# Nanobody changes against an SCP2 domain-containing protein

The target is an SCP2 domain-containing protein from Alphaproteobacteria.

Target sequence: MTLQELADRITTNLQNKDVAEGLIDLHLTDMGHVHVDLTKKTAKAADAGLQGPNSYVEISSDNLKKIRDGQLHPAMALMTRKIKVRGDLELVGQVAKLMKS

Starting nanobody, numbered sequentially along the chain: QVQLQESGGGLVQAGGSLRLSCAASRSISNLVMMNWYRQPPGMQRELVATILNSGETIYADSVKGRFTISRDRARNTVYLQMNSLKPEDTGVYYCNAFVASKARGEYVEYWGQGTQVTVSS

A model of the two together, with the target as the first chain:
């Protein structure tokens, strides 16, 4: 999966969902960044991090795949530092819940 | 700040049981999960059991079917019931709370001081 394909998937998953507003910088450590705009319900691949995000999330593409496939529980990933999160933690949690449903 | 205090450790014969308690000094806002870790002699600390704030539980393979983690929210206490104990279960058992800190914008951990469990053959 390319970074732009991930961004497109996020954009699709955000449609018709009730989410809080805000900006998330999703940093795939091995691929680059996805700038997620929860207000506009869009996500775009980028080489550089978002300036002034409400939340920053850092994860490898392999660990993200493991979470999506049910091989790694998100709480365990946080505890074992396979995900790093800073900023508004509620925004990240809302997106994570949408990815599960 | 939250303080965690473990109790219930001791010396027990193989095949026996112990129940560990971890009392929190206050109820924990924004709790993600409570954990039990253990550190066997001369080894690194390892995760034993987890209880998520939802109540879902996760166990290390080495303890599945023998250990049970549970939580009493009213008493701010987490328990580890350890049955069918083996000498390899010997170690210092630590309680851990993993908490979302809105003020810091990050996750933080609180640790107890540990309680010794010794299982003799």
């Amino acid at each position: 999966m390319t970074l732009q394909e991930l961004a497109d998937r996020i954009t699709t998953n955000l449609q018709n969902k009730d989410v809080a507003e805000g900006l998330i910088d999703l940093h795939l450590t091995d691929m680059g960044h996805v700038h997620v705009d929860l207000t506009k319900k869009t996500a775009k691949a980028a080489d550089a991090g978002l300036q002034g995000p409400n939340s920053y999330v850092e994860i490898s593409s392999d660990n993200l795949k493991k979470i999506r496939d049910g091989q790694l529980h998100p709480a365990m990933a946080l505890m074992t530092r396979k995900i790093k999160v800073r900023g508004d933690l509620e925004l990240v949690g809302q997106v994570a819940k949408l990815m599960k449903s | 700040q939250v303080q965690l205090q473990e109790s219930g450790g001791g010396l027990v014969q193989a095949g026996g049981s112990l129940r560990l308690s971890c009392a929190a000094s206050r109820s924990i806002s924004n709790l993600v999960m409570m954990n039990w870790y253990r550190q066997p002699p001369g080894m690194q600390r390892e995760l034993v059991a987890t209880i998520l704030n939802s109540g879902e539980t996760i166990y290390a393979d080495s303890v599945k079917g023998r250990f049970t983690i549970s939580r009493d929210r009213a008493r701010n206490t987490v328990y580890l019931q350890m049955n069918s104990l083996k000498p390899e279960d010997t170690g210092v058992y630590y309680c851990n709370a993993f908490v979302a800190s809105k003020a810091r914008g990050e996750y933080v951990e609180y640790w107890g001081q540990g309680t010794q469990v010794t299982v003799s053959s």

All structures and outcomes here are computed predictions, untested by experiment.

## Y107W

Q: Does the Y107W design hold the target as well as its parent, the starting nanobody?

A: No, its predicted hold is far weaker. In the parent, Y107 of the CDR3 loop rests against the target's hydrophobic L78, V85 and L89. With tryptophan, no reliable binding position emerges, suggesting that the larger ring does not fit.

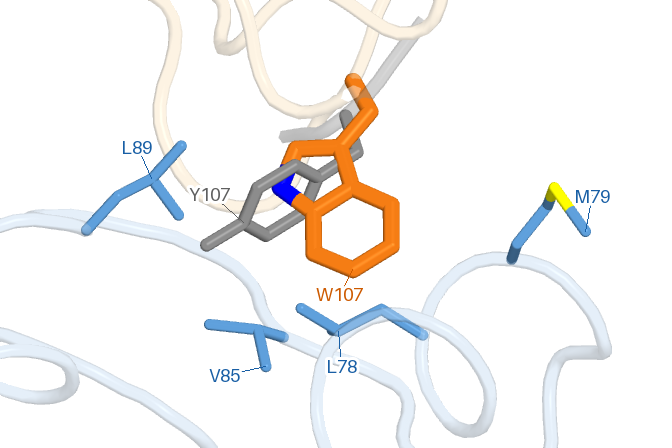
Y107W overlaid on the parent's pose, with the old side chain gray, the new one orange and target L78, M79, V85 and L89 blue. Here and below, any dashes link polar atoms that lie close in one sampled model; a bond that most other predictions lack is treated as absent in the text.

## I58W

Q: Following I58W, how does the binder compare with the parent?

A: It is predicted to bind far worse. CDR2's I58 makes a hydrophobic contact with target M76. The design cannot be placed with confidence, perhaps because tryptophan crowds that spot.

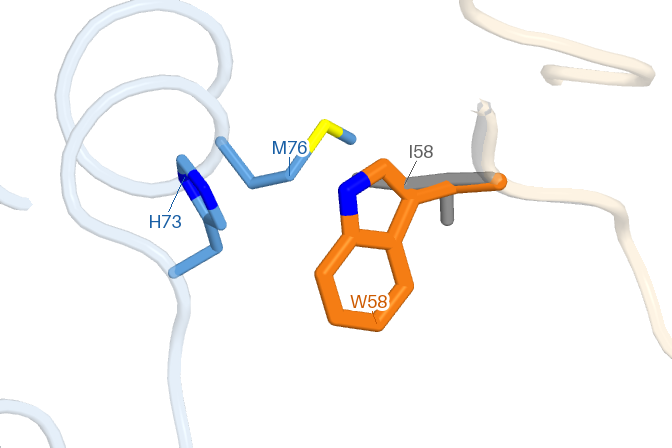
I58W overlaid on the parent's pose, beside target H73 and M76.

## S101A+E106D

Q: Does binding survive S101A+E106D intact?

A: No, predicted binding weakens sharply. In CDR3, S101 only grazes target L89, while E106 forms a salt bridge with target R86. The design has no dependable pose. The shorter aspartate may miss R86, but either change could be responsible.

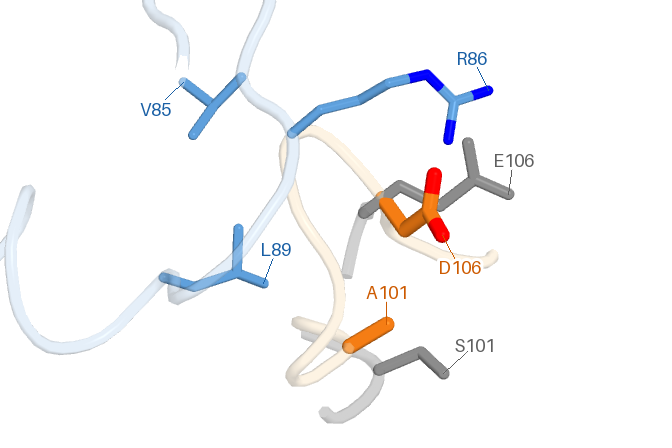
S101A+E106D overlaid on the parent's pose, with target V85, R86 and L89.

## N35F

Q: Would you expect N35F to destabilise the complex?

A: Yes, the modelled complex is greatly destabilised. CDR1's N35 lies against target M79. Phenylalanine often pairs well with methionine, but here the binder's placement becomes uncertain, possibly for lack of room.

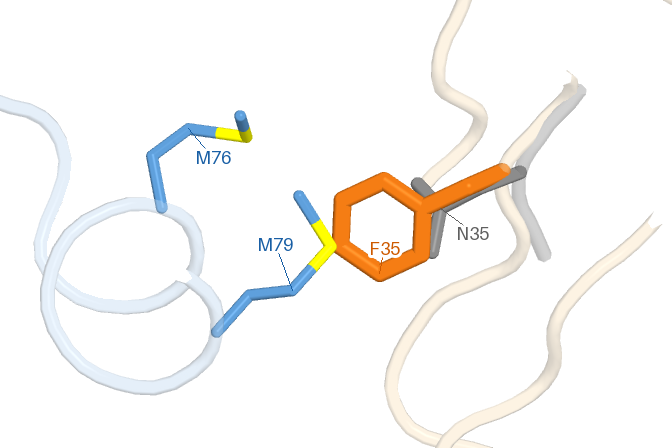
N35F overlaid on the parent's pose, near target M76 and M79.

## S101M

Q: Does the S101M design hold on as well as the parent?

A: No, it is predicted to hold far less well. Methionine replaces a small polar CDR3 residue that merely brushes target L89, and no convincing pose remains. So slight a contact does not explain the loss.

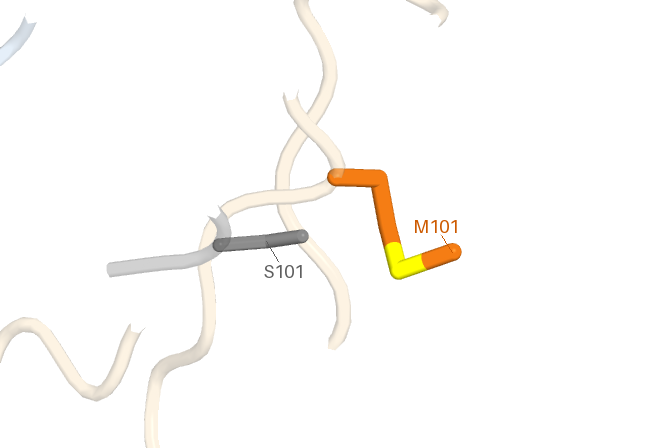
S101M, with no target residue near enough to draw.

## N35M

Q: How does binding after N35M compare with the parent's?

A: It is far worse in the prediction. N35's contact with target M79 gives way to an uncertain pose. Flexible methionine fares like rigid phenylalanine, suggesting that this CDR1 position needs a small or polar side chain.

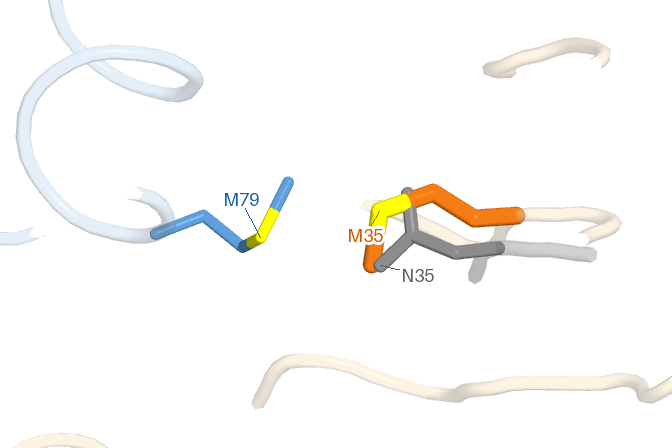
N35M beside target M79.

## F98Y+R104L

Q: Does binding come through F98Y+R104L intact?

A: No, computed binding falls steeply. In CDR3, F98 lies against target L78 and M79, and R104 skims target R86. Adding a hydroxyl to one and removing the other's charge leaves no trustworthy pose, and the effects cannot be separated.

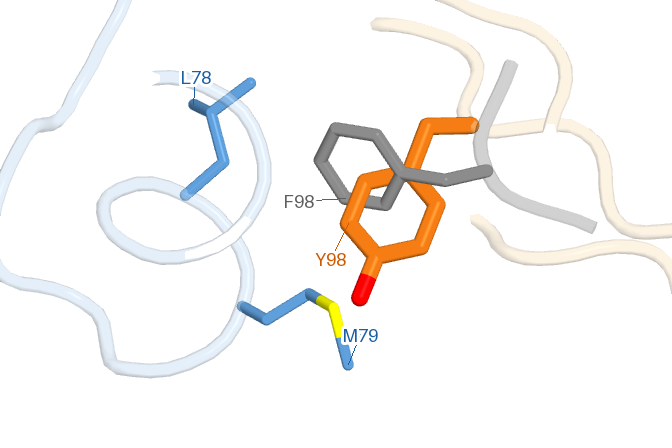
F98Y with target L78 and M79.

## G105A+E106P

Q: Is G105A+E106P likely to destabilise the complex?

A: Yes, predicted stability drops greatly. CDR3's G105 forms a backbone-to-backbone hydrogen bond with target G87, beside E106's salt bridge to target R86. The design has no clear placement. Proline removes the charge, and both changes restrict the backbone, which may distort the loop.

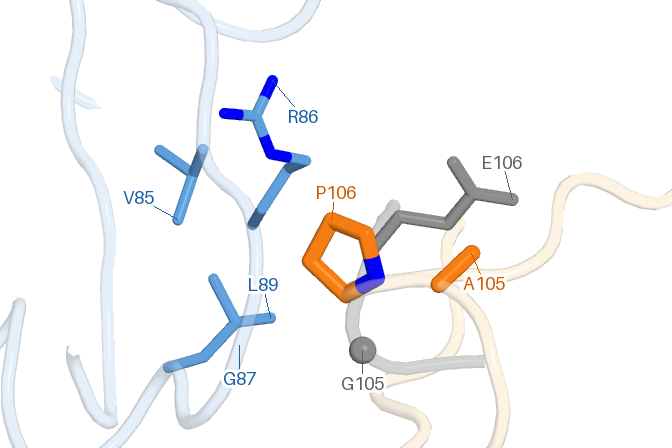
G105A+E106P with target V85, R86, G87 and L89.

## E109D

Q: Does the E109D design hold the target as well as before?

A: Yes, and it is predicted to hold better. CDR3's E109 grazes target M79, whereas the shorter D109 lightly touches target R81, an opposite charge. Binder K102 also gains contact with target E90, so better charge pairing may explain the gain. This design becomes the parent.

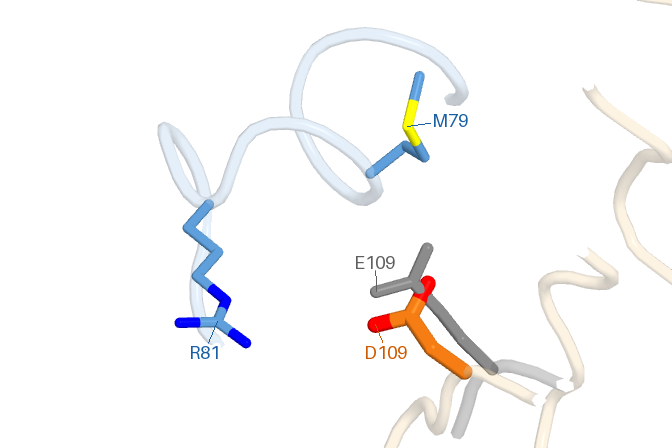
E109D with target M79 and R81.

## M33G

Q: Following M33G, how does the binder compare with the parent?

A: It is predicted to bind better. CDR1's M33 presses against target A75, M76 and M79, while glycine scarcely reaches M79. However, CDR2 gains contacts: T50 with target M79, L52 with target A75, and a hydrogen bond from E56 to target H73. Removing the side chain may let CDR2 settle closer. M33G is carried forward.

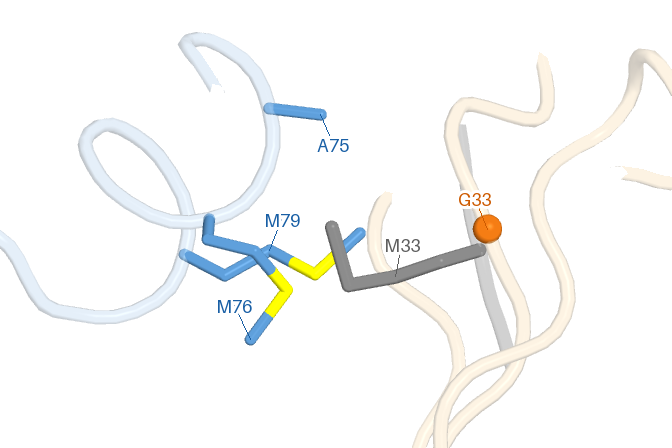
M33G with target A75, M76 and M79.

## V32I+F98L

Q: Does binding survive V32I+F98L intact?

A: No, predicted binding weakens. CDR1's V32 sits against target M79, but I32 only brushes it and A75. In CDR3, L98 keeps phenylalanine's contacts with target L78 and M79. Framework Y37 gains a hydrogen bond to the target's M79 backbone, while binder E56 loses its bond to target H73. Either change may loosen the fit, and neither is kept.

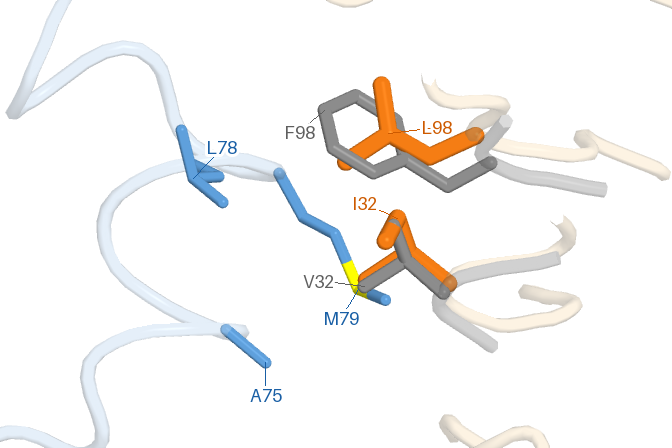
V32I+F98L with target A75, L78 and M79.

## F98I+Y107W

Q: Would you expect F98I+Y107W to destabilise the complex?

A: Yes, the modelled complex is far less stable. CDR3's F98 and Y107 together cover target L78, M79, V85 and L89, and replacing both leaves no reliable pose. Y107W alone has that effect on the starting nanobody, so F98I's share is unclear.

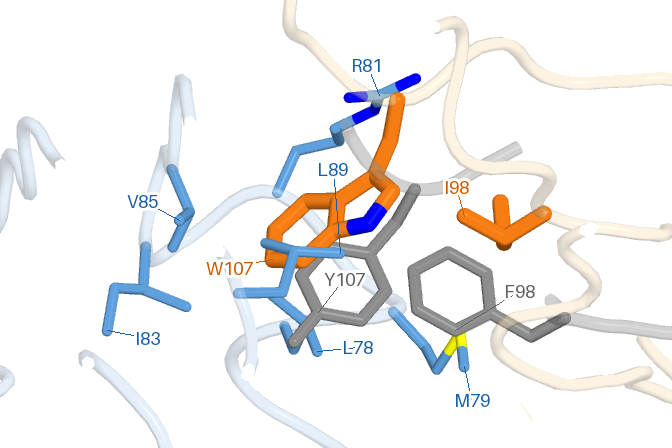
F98I+Y107W with target L78, M79, R81, I83, V85 and L89.

## T50S+S101D

Q: Does the T50S+S101D design hold on as well as the parent?

A: Yes, its predicted hold improves. CDR2's T50 rests on target M76 and M79, which the smaller serine only skims. CDR3's D101, like S101, just grazes target L89. Elsewhere, binder L52 gains contact with target M79, while target R81 meets binder F98 and hydrogen-bonds to the backbone of binder Y107. The interface may seat better, though neither change can be credited alone. Both join the parent.

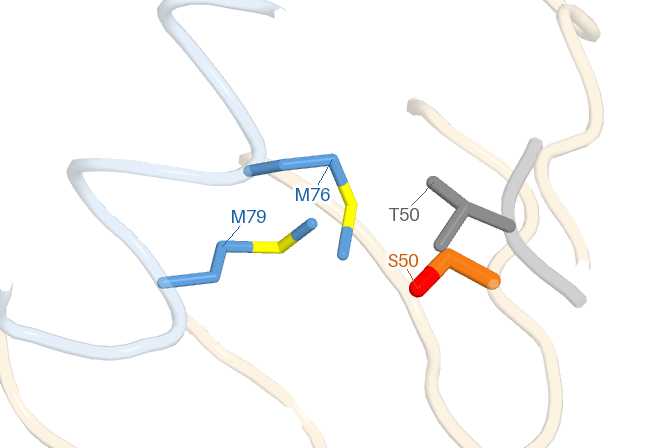
T50S with target M76 and M79.

## F98R

Q: How does binding after F98R compare with the parent's?

A: It is predicted to be far worse. F98 lies against target L78, M79 and R81. Arginine keeps the M79 contact and hydrogen-bonds to L78's backbone, but brings a positive charge near R81, probably causing repulsion. Despite gains elsewhere, binder N35, L47 and E56 lose their respective interactions with target M79, M76 and H73.

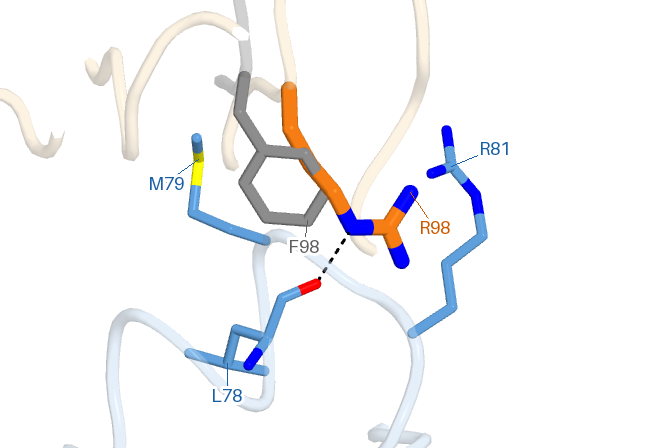
F98R with target L78, M79 and R81.

## I58L

Q: Does I58L leave binding intact?

A: No, computed binding weakens. CDR2's I58 contacts target H73 and M76, whereas leucine keeps only M76. Binder S50 and L52 gain contact with M76 as L47 loses it, and the hydrogen bonds from E56 to target H73 and Y107 to target R81 disappear. With tryptophan also disfavored, isoleucine's shape appears to matter.

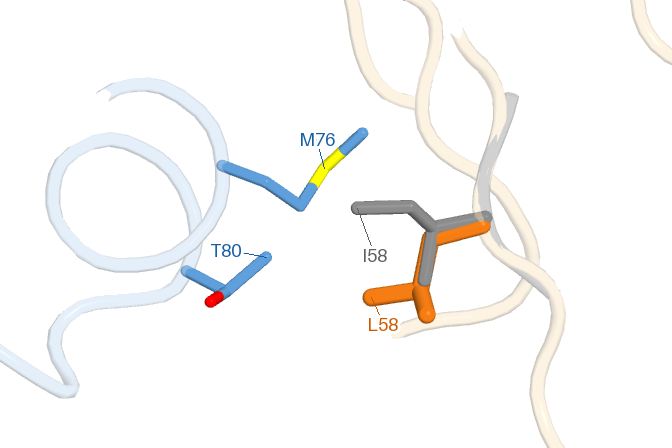
I58L with target M76 and T80, the parent overlaid on the new pose.

## F98Y+E106D

Q: Is F98Y+E106D likely to destabilise the complex?

A: Yes, predicted stability falls. In CDR3, Y98 retains the ring's contacts with target L78, M79 and R81. D106, however, loses the salt bridge to target R86 and only brushes V85 and L89. Binder Y107 also loses its hydrogen bond to R81. The shortened acid is a plausible cause, though it is never tested alone.

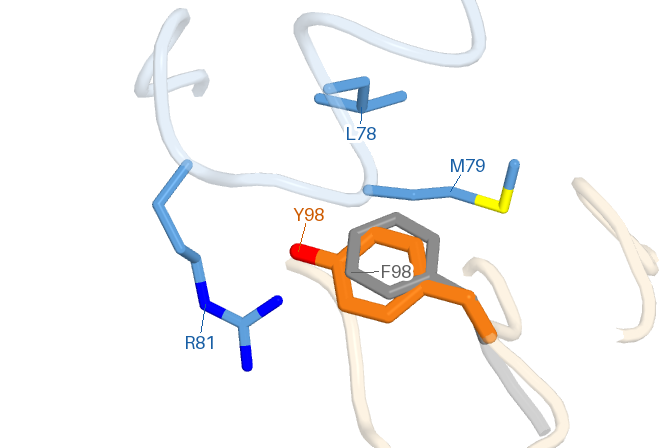
F98Y with target L78, M79 and R81.

## F98I

Q: Does the F98I design hold the target as well as before?

A: No, its modelled hold is far weaker. Isoleucine keeps the contact with target M79 but loses L78 and R81. The hydrogen bonds from binder E56 and Y107 also go, as does N35's contact with target M79. A short, branched side chain apparently cannot span the surface that the ring covers.

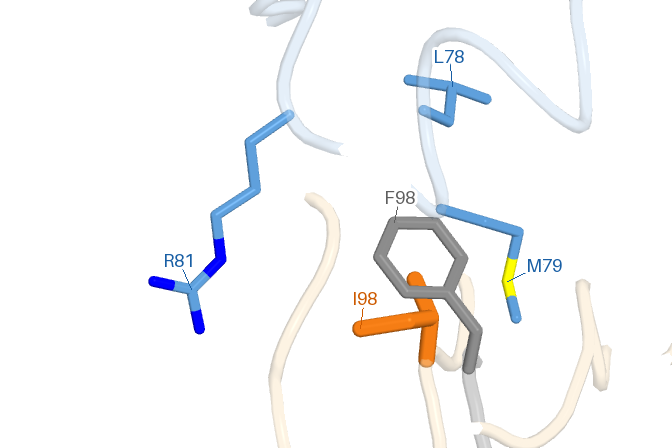
F98I with target L78, M79 and R81.

## F98L+G105R

Q: Following F98L+G105R, how does the binder compare with the parent?

A: It is predicted to bind worse. In CDR3, L98 still meets target L78 and M79 but loses R81. R105 keeps the backbone bond to target G87, leans against that residue and hydrogen-bonds to the backbone of target N54. These gains may not offset the losses, which include binder E56's bond to target H73. Neither change is isolated.

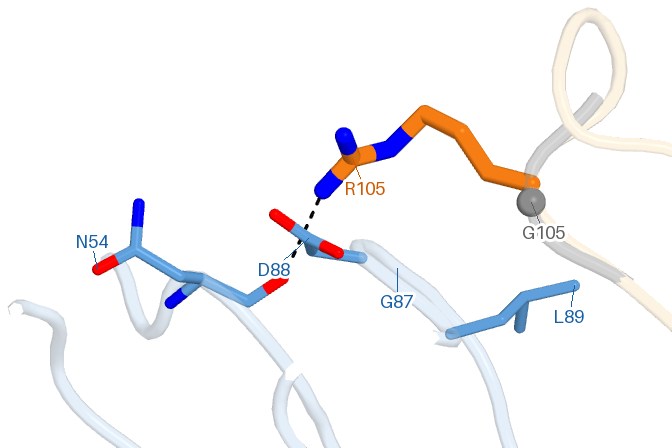
G105R with target N54, G87, D88 and L89.

## L52I

Q: Does binding survive L52I intact?

A: No, it weakens in the prediction. CDR2's L52 contacts target A75 and M79, and isoleucine adds H73 and M76. Yet binder E56 and I58 lose their interactions with H73, and framework L47 loses M76. The new branching may win contacts at its neighbours' expense.

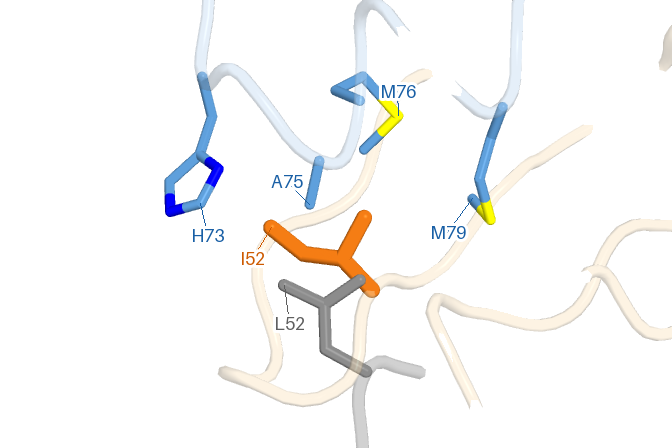
L52I with target H73, A75, M76 and M79.

## M33G+T50S+S101D+E109D

The best design carries M33G+T50S+S101D+E109D. It has a confidently modelled interface and is predicted to bind far better than the starting nanobody.

Final sequence: QVQLQESGGGLVQAGGSLRLSCAASRSISNLVGMNWYRQPPGMQRELVASILNSGETIYADSVKGRFTISRDRARNTVYLQMNSLKPEDTGVYYCNAFVADKARGEYVDYWGQGTQVTVSS

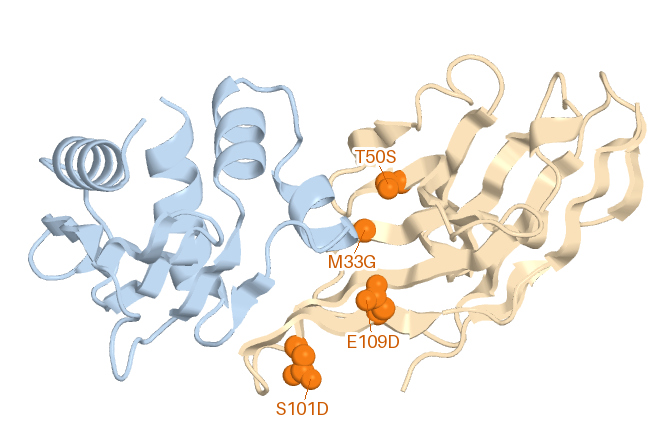
The final complex, with the target pale blue, the binder pale orange and side chains that differ from the start as orange spheres.

The predictions favor a close hydrophobic fit around the target's helical A75, M76, L78 and M79, supplied by binder V32, L47, L52, I58 and F98, with the small polar N35 alongside. Phenylalanine fares best at 98, and Y107 extends the cover to target V85 and L89. Glycine is favored at 33, as is serine at 50 together with aspartate at 101.

Around this core, the predictions favor complementary charges: binder D109, E106 and K102 form salt bridges with target R81, R86 and E90, respectively. Hydrogen bonds link binder E56 to target H73, and the backbones of G105 and Y107 to target G87 and R81.

They disfavor extra bulk at binder positions 35, 58 and 107, methionine at 101, and positive charge or a short branched side chain at 98. Even exchanging leucine and isoleucine at 52 or 58 costs predicted binding, so shape appears to count for more than added contact.